# Side-chain swaps in a minibinder against a C40 family peptidase

The target was a C40 family peptidase from Alicyclobacillaceae, possibly a single domain of the protein.

Target sequence: MPSASWQTKYNAVLRVAKSKLGTPYIWGHNEDRGQKGFDCSNYTEYVYHHALGYKFSTSSQVQGKSVGWKVAKANMRPGDLLIFDNGKHVGIYIGNNEMIQEGGGAGKVAYMKLGKGYYWGKHLTAVKRMF

Starting binder sequence: MTLNDALKAIGRDARDRGLRATIEVPGDRGDRPEIRVYFMRDDDVVAALTSSIRKDDPRDIARFERAARRLLRELER

A model of the two together, with the target as the first chain:
């Protein structure tokens, strides 16, 4: 089982992430700036910022390269930042082969499946541990 | 023909095949945005196409539309 510290952090992340379900995809937007909507990497930054006080680049490319620390794909766990297509898309792993993410075809904050046979599962290029 | 006209045509072709097209801009801007089209079946992505397009260049727009239609044909297999 994750430590109580890990579980507390993940619960905060999940709460913030779910509070934005349905929010429209708008490139370059972040609700921290009073704008409506997010793109994929502004959403991930918003979530870790409001849940944990983290502040990092809103570029999906930079998130893939420099944010968090890399872990093996086989070891991904809820709360990890998922990097797709070498930094062209990002999402937050929530367990059970699912992520919560902005856009990625959904046009909004939505859940996406990652299991065998699903598009995003085949496009995972890195996993970044955030806490 | 504008980029919007091409996207509408791609959307119609997708709908004729039982899919929905959604559009995102994952890259930098200027006169050459990166455009990503997702083809969706229900809530699942079945294919995507990303291209860097000069939005006022008919040749870029035509190339993008042809690539999108080719991708849609391949999904019929």
């Amino acid at each position: 089982m994750p430590s109580a510290s890990w579980q507390t952090k993940y619960n905060a992340v999940l709460r913030v992430a779910k509070s934005k379900l349905g929010t429209p995809y708008i490139w370059g937007h972040n609700e921290d700036r009073g704008q409506k909507g997010f793109d994929c990497s502004n959403y991930t930054e918003y979530v870790y910022h409001h849940a944990l006080g983290y502040k990092f680049s809103t570029s999906s490319q930079v998130q893939g390269k420099s944010v968090g620390w890399k872990v093996a794909k086989a070891n991904m766990r809820p709360g990890d930042l998922l990097i797709f297509d070498n930094g062209k898309h990002v999402g937050i792993y929530i367990g059970n082969n699912e992520m919560i993410q902005e856009g990625g075809g959904a046009g909004k904050v939505a859940y996406m499946k990652l299991g065998k046979g699903y598009y995003w599962g085949k496009h995972l290029t890195a996993v970044k541990r955030m806490f | 023909m504008t980029l919007n006209d091409a996207l509408k045509a791609i959307g119609r072709d997708a709908r004729d095949r039982g899919l929905r097209a959604t559009i995102e801009v994952p890259g930098d801007r200027g006169d050459r945005p990166e455009i990503r089209v997702y083809f969706m079946r229900d809530d699942d992505v079945v294919a995507a196409l990303t291209s860097s397009i000069r939005k006022d260049d008919p040749r870029d727009i035509a190339r993008f539309e042809r690539a999108a239609r080719r991708l849609l044909r391949e999904l019929e297999r």

All structures and binding outcomes described here were computed, and none was measured.

## Strands facing target K88, W27 and the glycine-rich loop

The first variant carried T50D on binder strand 3, where T50 had made no steady contact with the target. The swap was predicted to stabilize the complex. D50 formed a salt bridge with target K88, suggesting that an acid could exploit a charge that threonine could not. This variant replaced the starting design as the reference, the best design so far, on which each new variant was built and against which it was judged.

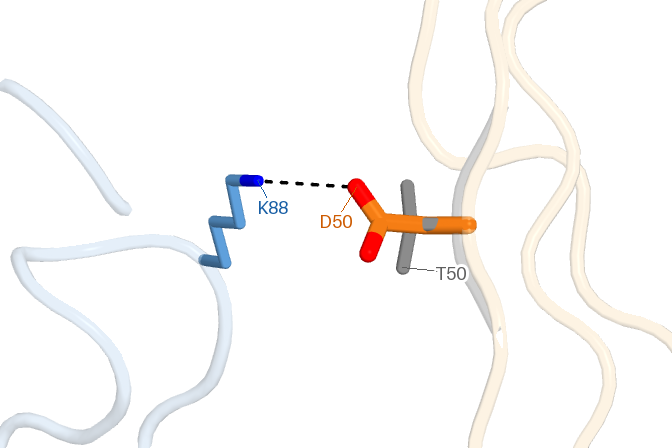
T50D beside target K88, with the old side chain in gray, the new one in orange and target residues in blue. In every panel, a dashed line is a polar contact in that particular model; the discussion ignores those that don't recur across predictions.

V25R+G27S altered strand 1, where binder V25 had a backbone hydrogen bond to target W27 and binder G27 grazed the same tryptophan. The pair came out about level in the prediction and was not kept. Both new residues only brushed W27, so the added polar groups apparently found no useful partner.

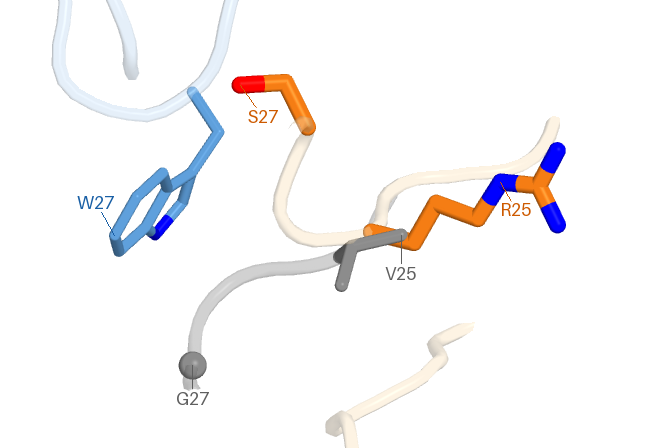
V25R+G27S near target W27.

E24D shortened a strand 1 acid that had packed against target Y25 and G103 and hydrogen-bonded to the backbone of G104 and G105. This variant was expected to be a weaker binder and was dropped. D24 retained Y25 and G104 but lost G103 and G105. With the charge unchanged, the likely cause was reach: aspartate is one methylene shorter than glutamate.

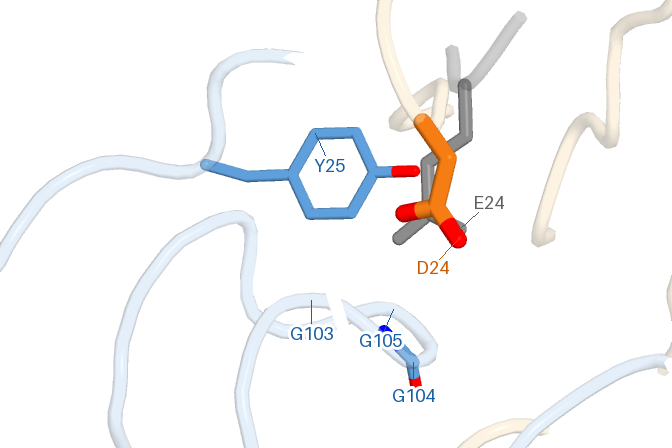
E24D with target Y25 and G103 to G105.

On strand 3, D44M replaced an aspartate that rested against target Y118. The variant came out behind in the prediction and was set aside. M44 lay against the same tyrosine, so the contacts did not explain the difference.

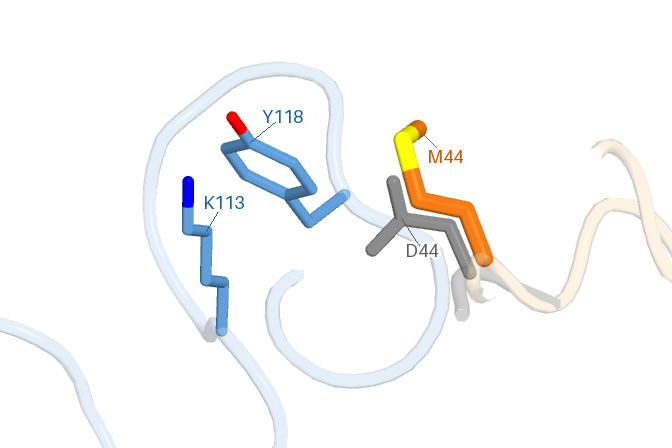
D44M with target K113 and Y118.

E24K reversed the charge of the glutamate that met target Y25 and G103 to G105. It was predicted to destabilize the complex greatly and was rejected. K24 still touched Y25, but its hydrogen bonds went to target H89 and the backbone of K88, while binder Y38 gained one to the G103 backbone. The glycine-rich loop probably offered backbone NH groups, which a carboxylate can accept hydrogen bonds from and a lysine amine cannot.

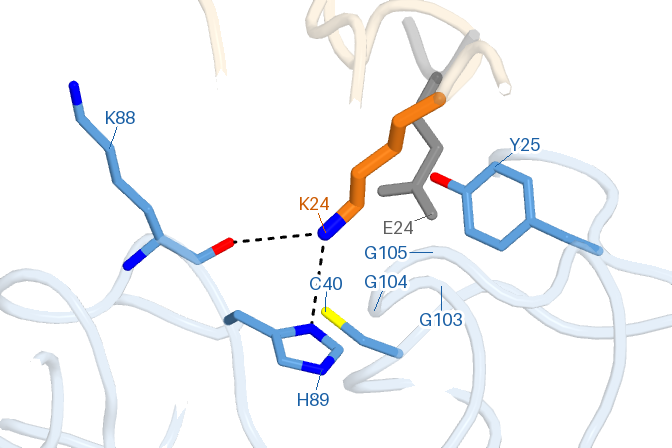
E24K with target residues including Y25, K88, H89 and G103 to G105.

R20A+Y38S trimmed two binder side chains: R20 on strand 1 had skimmed target G105, and Y38 on strand 2 had packed against G104, G105 and W120. The result was expected to be a much weaker binder and was discarded. A20 had no steady contact, S38 hardly reached G105, and the salt bridge from binder D50 to target K88 disappeared. New hydrogen bonds from binder E24 and V25 to target G107 and Y25, respectively, did not compensate. Loss of the ring was the likelier cause, although the swaps were not separated.

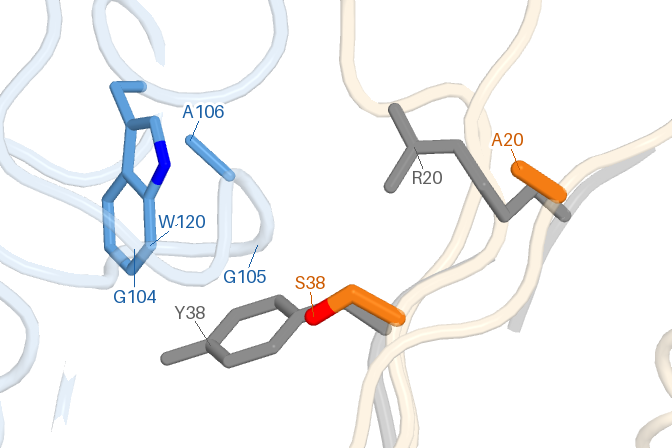
R20A+Y38S with target G104, G105, A106 and W120.

P26L replaced a strand 1 proline whose backbone was hydrogen-bonded to target W27. The variant came out ahead in the prediction and became the reference. L26 kept that bond, and the gains appeared nearby: binder V25 packed against W27 and made a backbone hydrogen bond to target Y25, while binder E24 reached the G107 backbone. Removing proline's constraint may have let the strand settle more closely against the target.

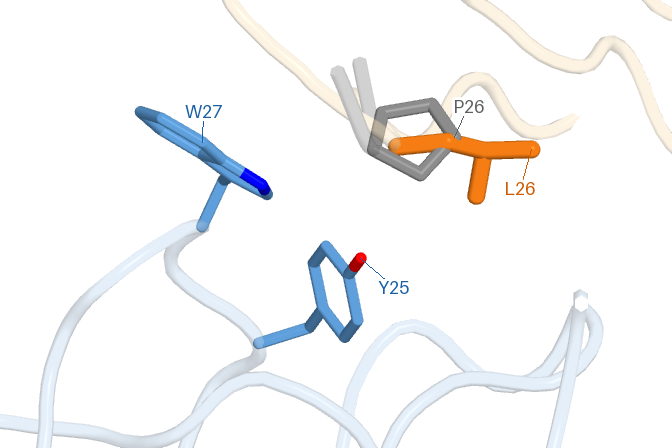
P26L with target Y25 and W27.

## Strand 2 and the loops

R36Y changed a strand 2 arginine that formed a salt bridge with target D85 while lying near the like charge of target K88. A large destabilization of the complex was predicted, and R36 was retained. Y36 hydrogen-bonded to D85 and packed against K88 and W120, and binder D44 gained contacts with target K113, including a salt bridge. However, the strand 1 contacts that had arrived with P26L were lost. A neutral hydrogen bond was probably a poor substitute for the charge pair with D85, and the ring may have shifted the binder.

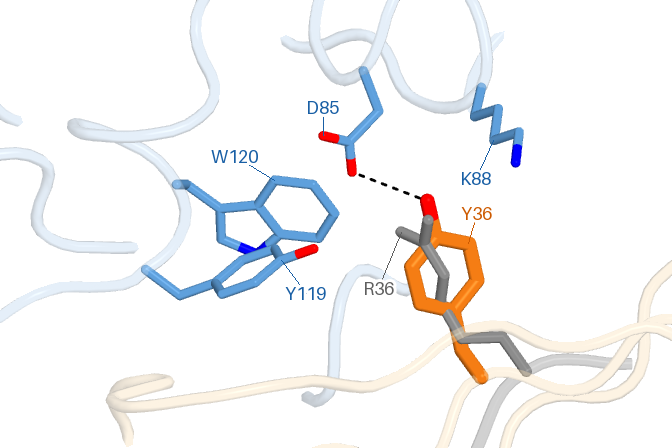
R36Y with target D85, K88, Y119 and W120.

Y38M exchanged the binder ring lying against target G104, G105 and W120 for a flexible side chain. It came out far behind in the prediction and went no further. M38 touched the same residues and also Y119, but binder V45 lost its packing against W120. Together with the serine-containing variant, this suggested that the site preferred a flat, rigid ring, which can lie closely against glycine backbone.

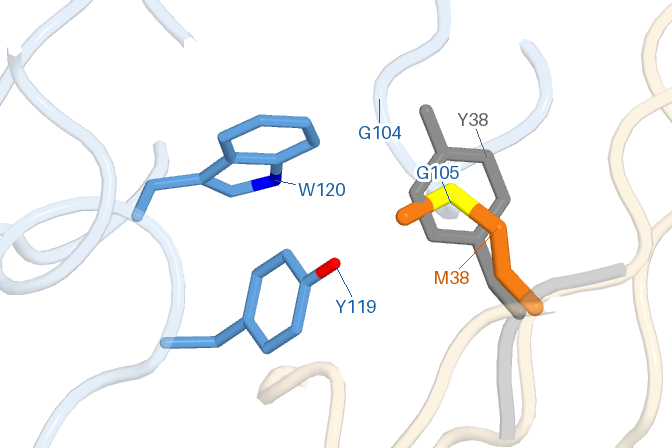
Y38M with target G104, G105, Y119 and W120.

D43G removed a binder loop side chain that had only slight contact with target M112. Predicted stability was essentially unchanged, and the reference stood. G43 remained at the fringe of M112, and new packing between binder R29 and target W27 brought no evident benefit.

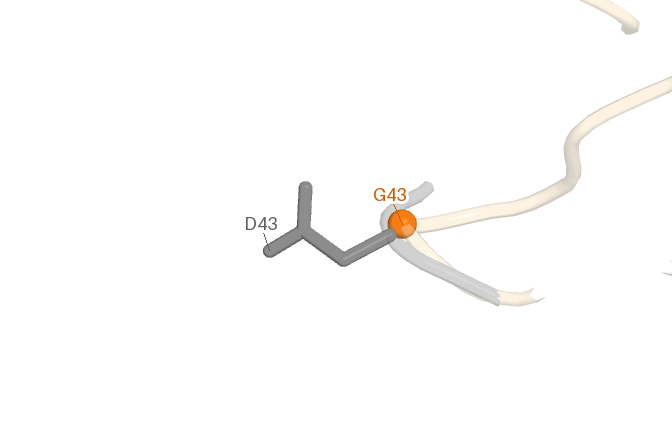
D43G, with no target residue close enough to be drawn.

R36L+D44R replaced both the binder's salt-bridge partner for target D85 and its aspartate against target Y118. This variant was expected to be a far weaker binder and was not adopted. L36 made no steady contact, and binder V45 lost target W120, although R44 stayed against Y118 and added a hydrogen bond to the target G117 backbone. Either swap could have contributed, since earlier single swaps at both positions had also fallen behind in the prediction. The missing charge pair with D85 was a feature shared with R36Y.

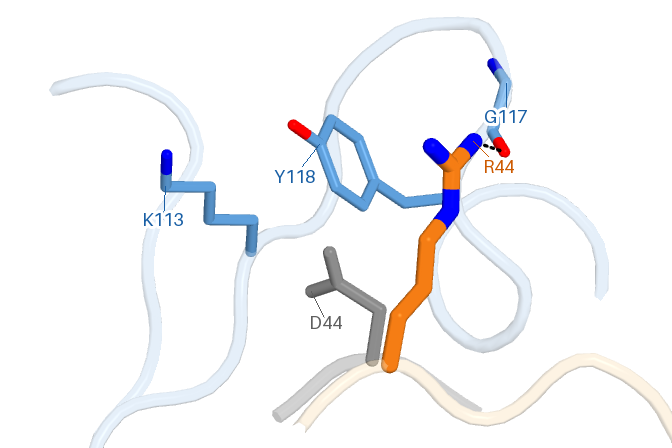
D44R, from the R36L+D44R variant, with target K113, G117 and Y118.

In the binder loop after strand 1, D28Q neutralized and lengthened a residue that lay against target W27. The prediction placed it about even with the reference, which was kept. Q28 packed against W27 too, suggesting that this contact did not depend on charge.

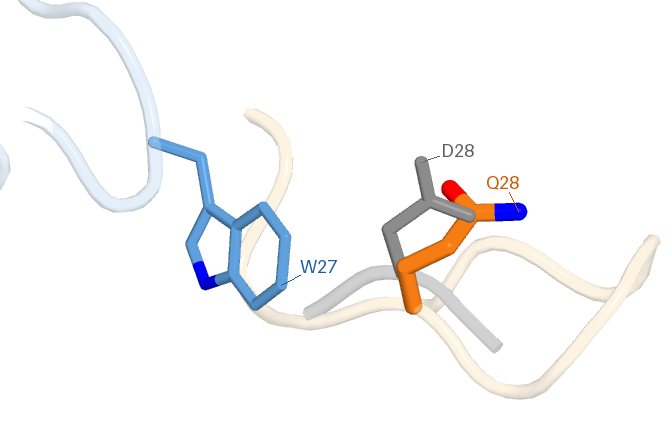
D28Q beside target W27.

## Target Y119 and the margins of the interface

A48E put an acid on strand 3, where the small A48 had packed against target Y119. The swap was predicted to destabilize the complex and was dropped. E48 kept the packing and hydrogen-bonded to Y119, and binder D44 gained a bond to that residue's backbone. But the new carboxylate lay close to target D85, and the salt bridge from binder R36 to D85 was lost. Repulsion and the broken charge pair probably outweighed the added bonds.

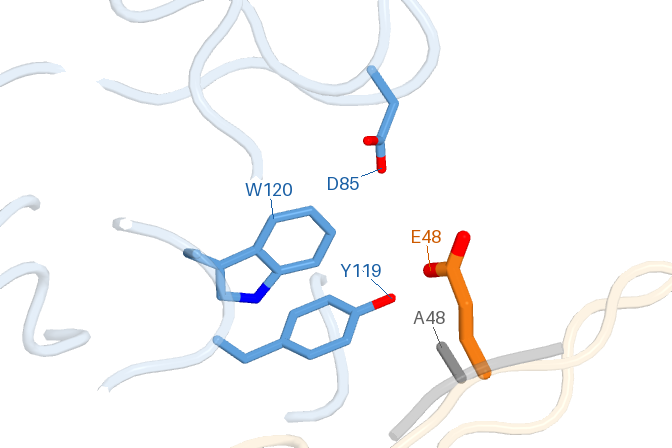
A48E with target D85, Y119 and W120.

D28N converted the binder aspartate against target W27 to its amide. The variant was expected to bind about as well as the reference and was not carried forward. N28 preserved the packing, again suggesting indifference to charge here.

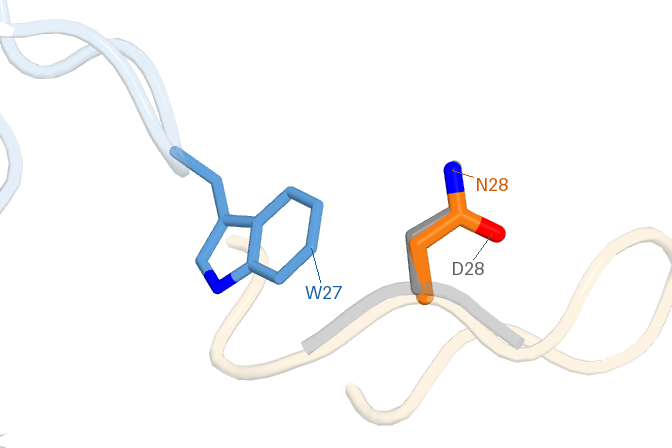
D28N beside target W27.

D43L placed a hydrophobic residue at the binder loop position that grazed target M112. It came out neither ahead nor behind in the prediction, so D43 stayed. Like aspartate and glycine, leucine scarcely met M112, and the position was probably too peripheral to matter.

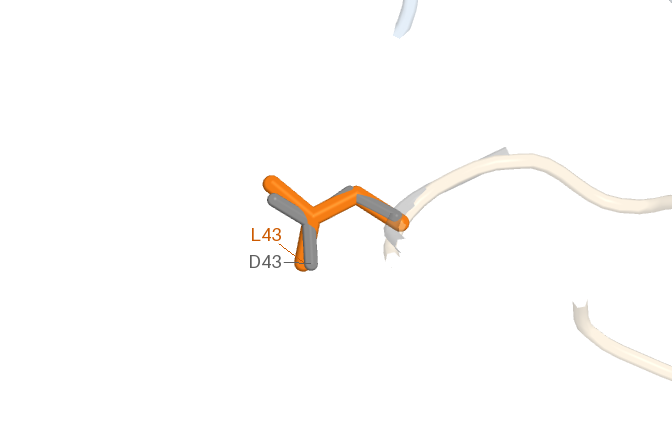
D43L, with no target residue within drawing range.

E24D+V45A shortened two binder residues. E24 by then packed against target Y25, G103 and G104 and bonded to the backbone of G104, G105 and G107, while V45 on strand 3 packed against target Y119 and W120. A weaker binder was expected, and the pair was rejected. D24 kept only its Y25 packing and G104 bond, and A45 traded its packing for a backbone hydrogen bond with Y119. Binder D44 gained contacts with target K113, including a salt bridge. Because E24D alone had already been unfavorable, the effect of V45A remained unresolved.

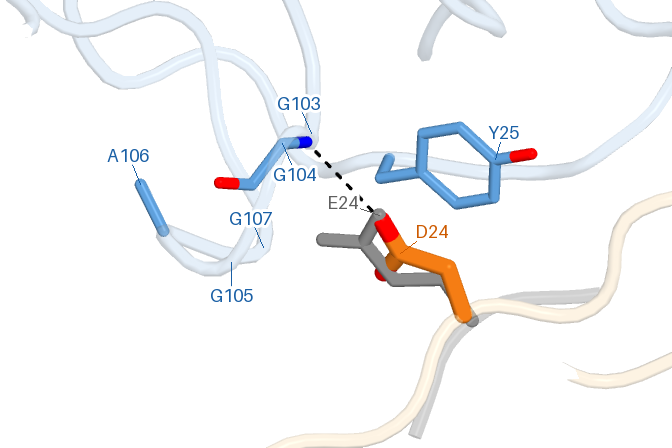
E24D, from the E24D+V45A variant, with target Y25 and G103 to G107.

## The binder's helices and strand 3

R17Y+I61V changed one residue each in helix 1 and helix 2, neither in steady contact with the target. The pair was predicted to stabilize the complex and became the reference. Y17 and V61 made no steady contact either. Binder R36 no longer lay near target K88, but that had also happened in variants that fell behind, so the contacts offered no clear explanation. An effect on the binder's own fold was possible, and neither swap could be credited alone.

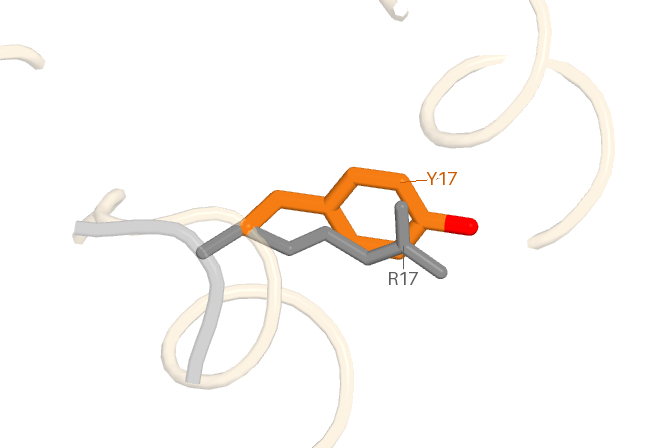
R17Y, from the R17Y+I61V variant, with no target residue close enough to be drawn.

V45E+V46A altered adjacent strand 3 valines, of which V45 had packed against target Y119 and W120 and V46 had just brushed Y119. The variant came out far behind in the prediction and was discarded. The binder could not be placed on the target with confidence, so no new contacts could be assigned. A charge against the aromatic patch was a plausible cause, as was a strand weakened by losing both valines.

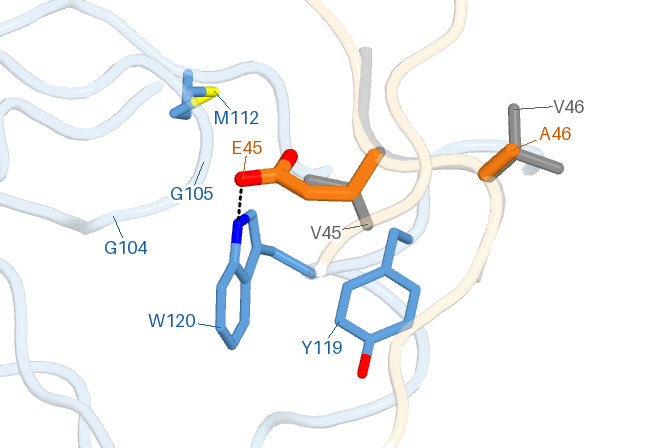
V45E+V46A with target G104, G105, M112, Y119 and W120.

## The interface as a whole

The best design overall carried R17Y+P26L+T50D+I61V. It was expected to be a much stronger binder than the starting design, and its interface was predicted with confidence.

Final binder sequence: MTLNDALKAIGRDARDYGLRATIEVLGDRGDRPEIRVYFMRDDDVVAALDSSIRKDDPRDVARFERAARRLLRELER

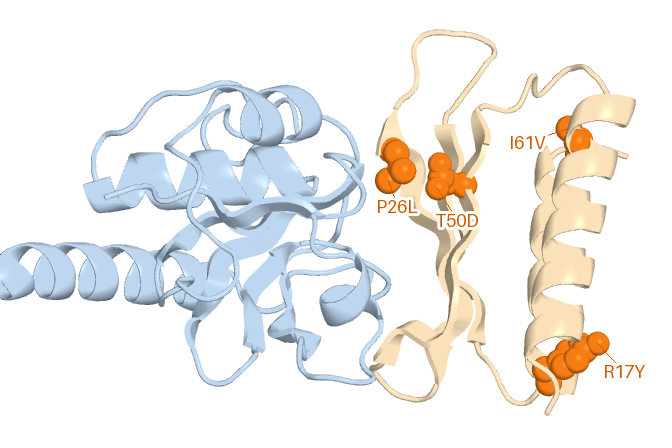
The final complex, with the target in pale blue, the binder in pale orange and side chains that differ from the start as orange spheres.

The predictions favored a binder that met the target's glycine-rich loop with a long acid at position 24 and an aromatic ring at 38, the ring also touching target W120. Binder T22 and M40 contacted target G105 but were never varied. On strand 1, leucine was preferred to proline at 26, with binder residues 25 and 26 making backbone hydrogen bonds to target Y25 and W27.

The favored charges were complementary: arginine at binder position 36 for target D85, and aspartate at 50 for target K88. Along target Y118 to W120, the best design retained aspartate at 44, alanine at 48 and valine at 45, although that valine was never swapped alone. Binder positions 28 and 43 tolerated every swap tried.

The predictions argued against shortening or reversing the acid at 24, removing the ring at 38 or the positive charge at 36, placing methionine at 44, and bringing an acid close to target D85 from position 48. Extra contacts elsewhere did not make up for disturbing the favored ones.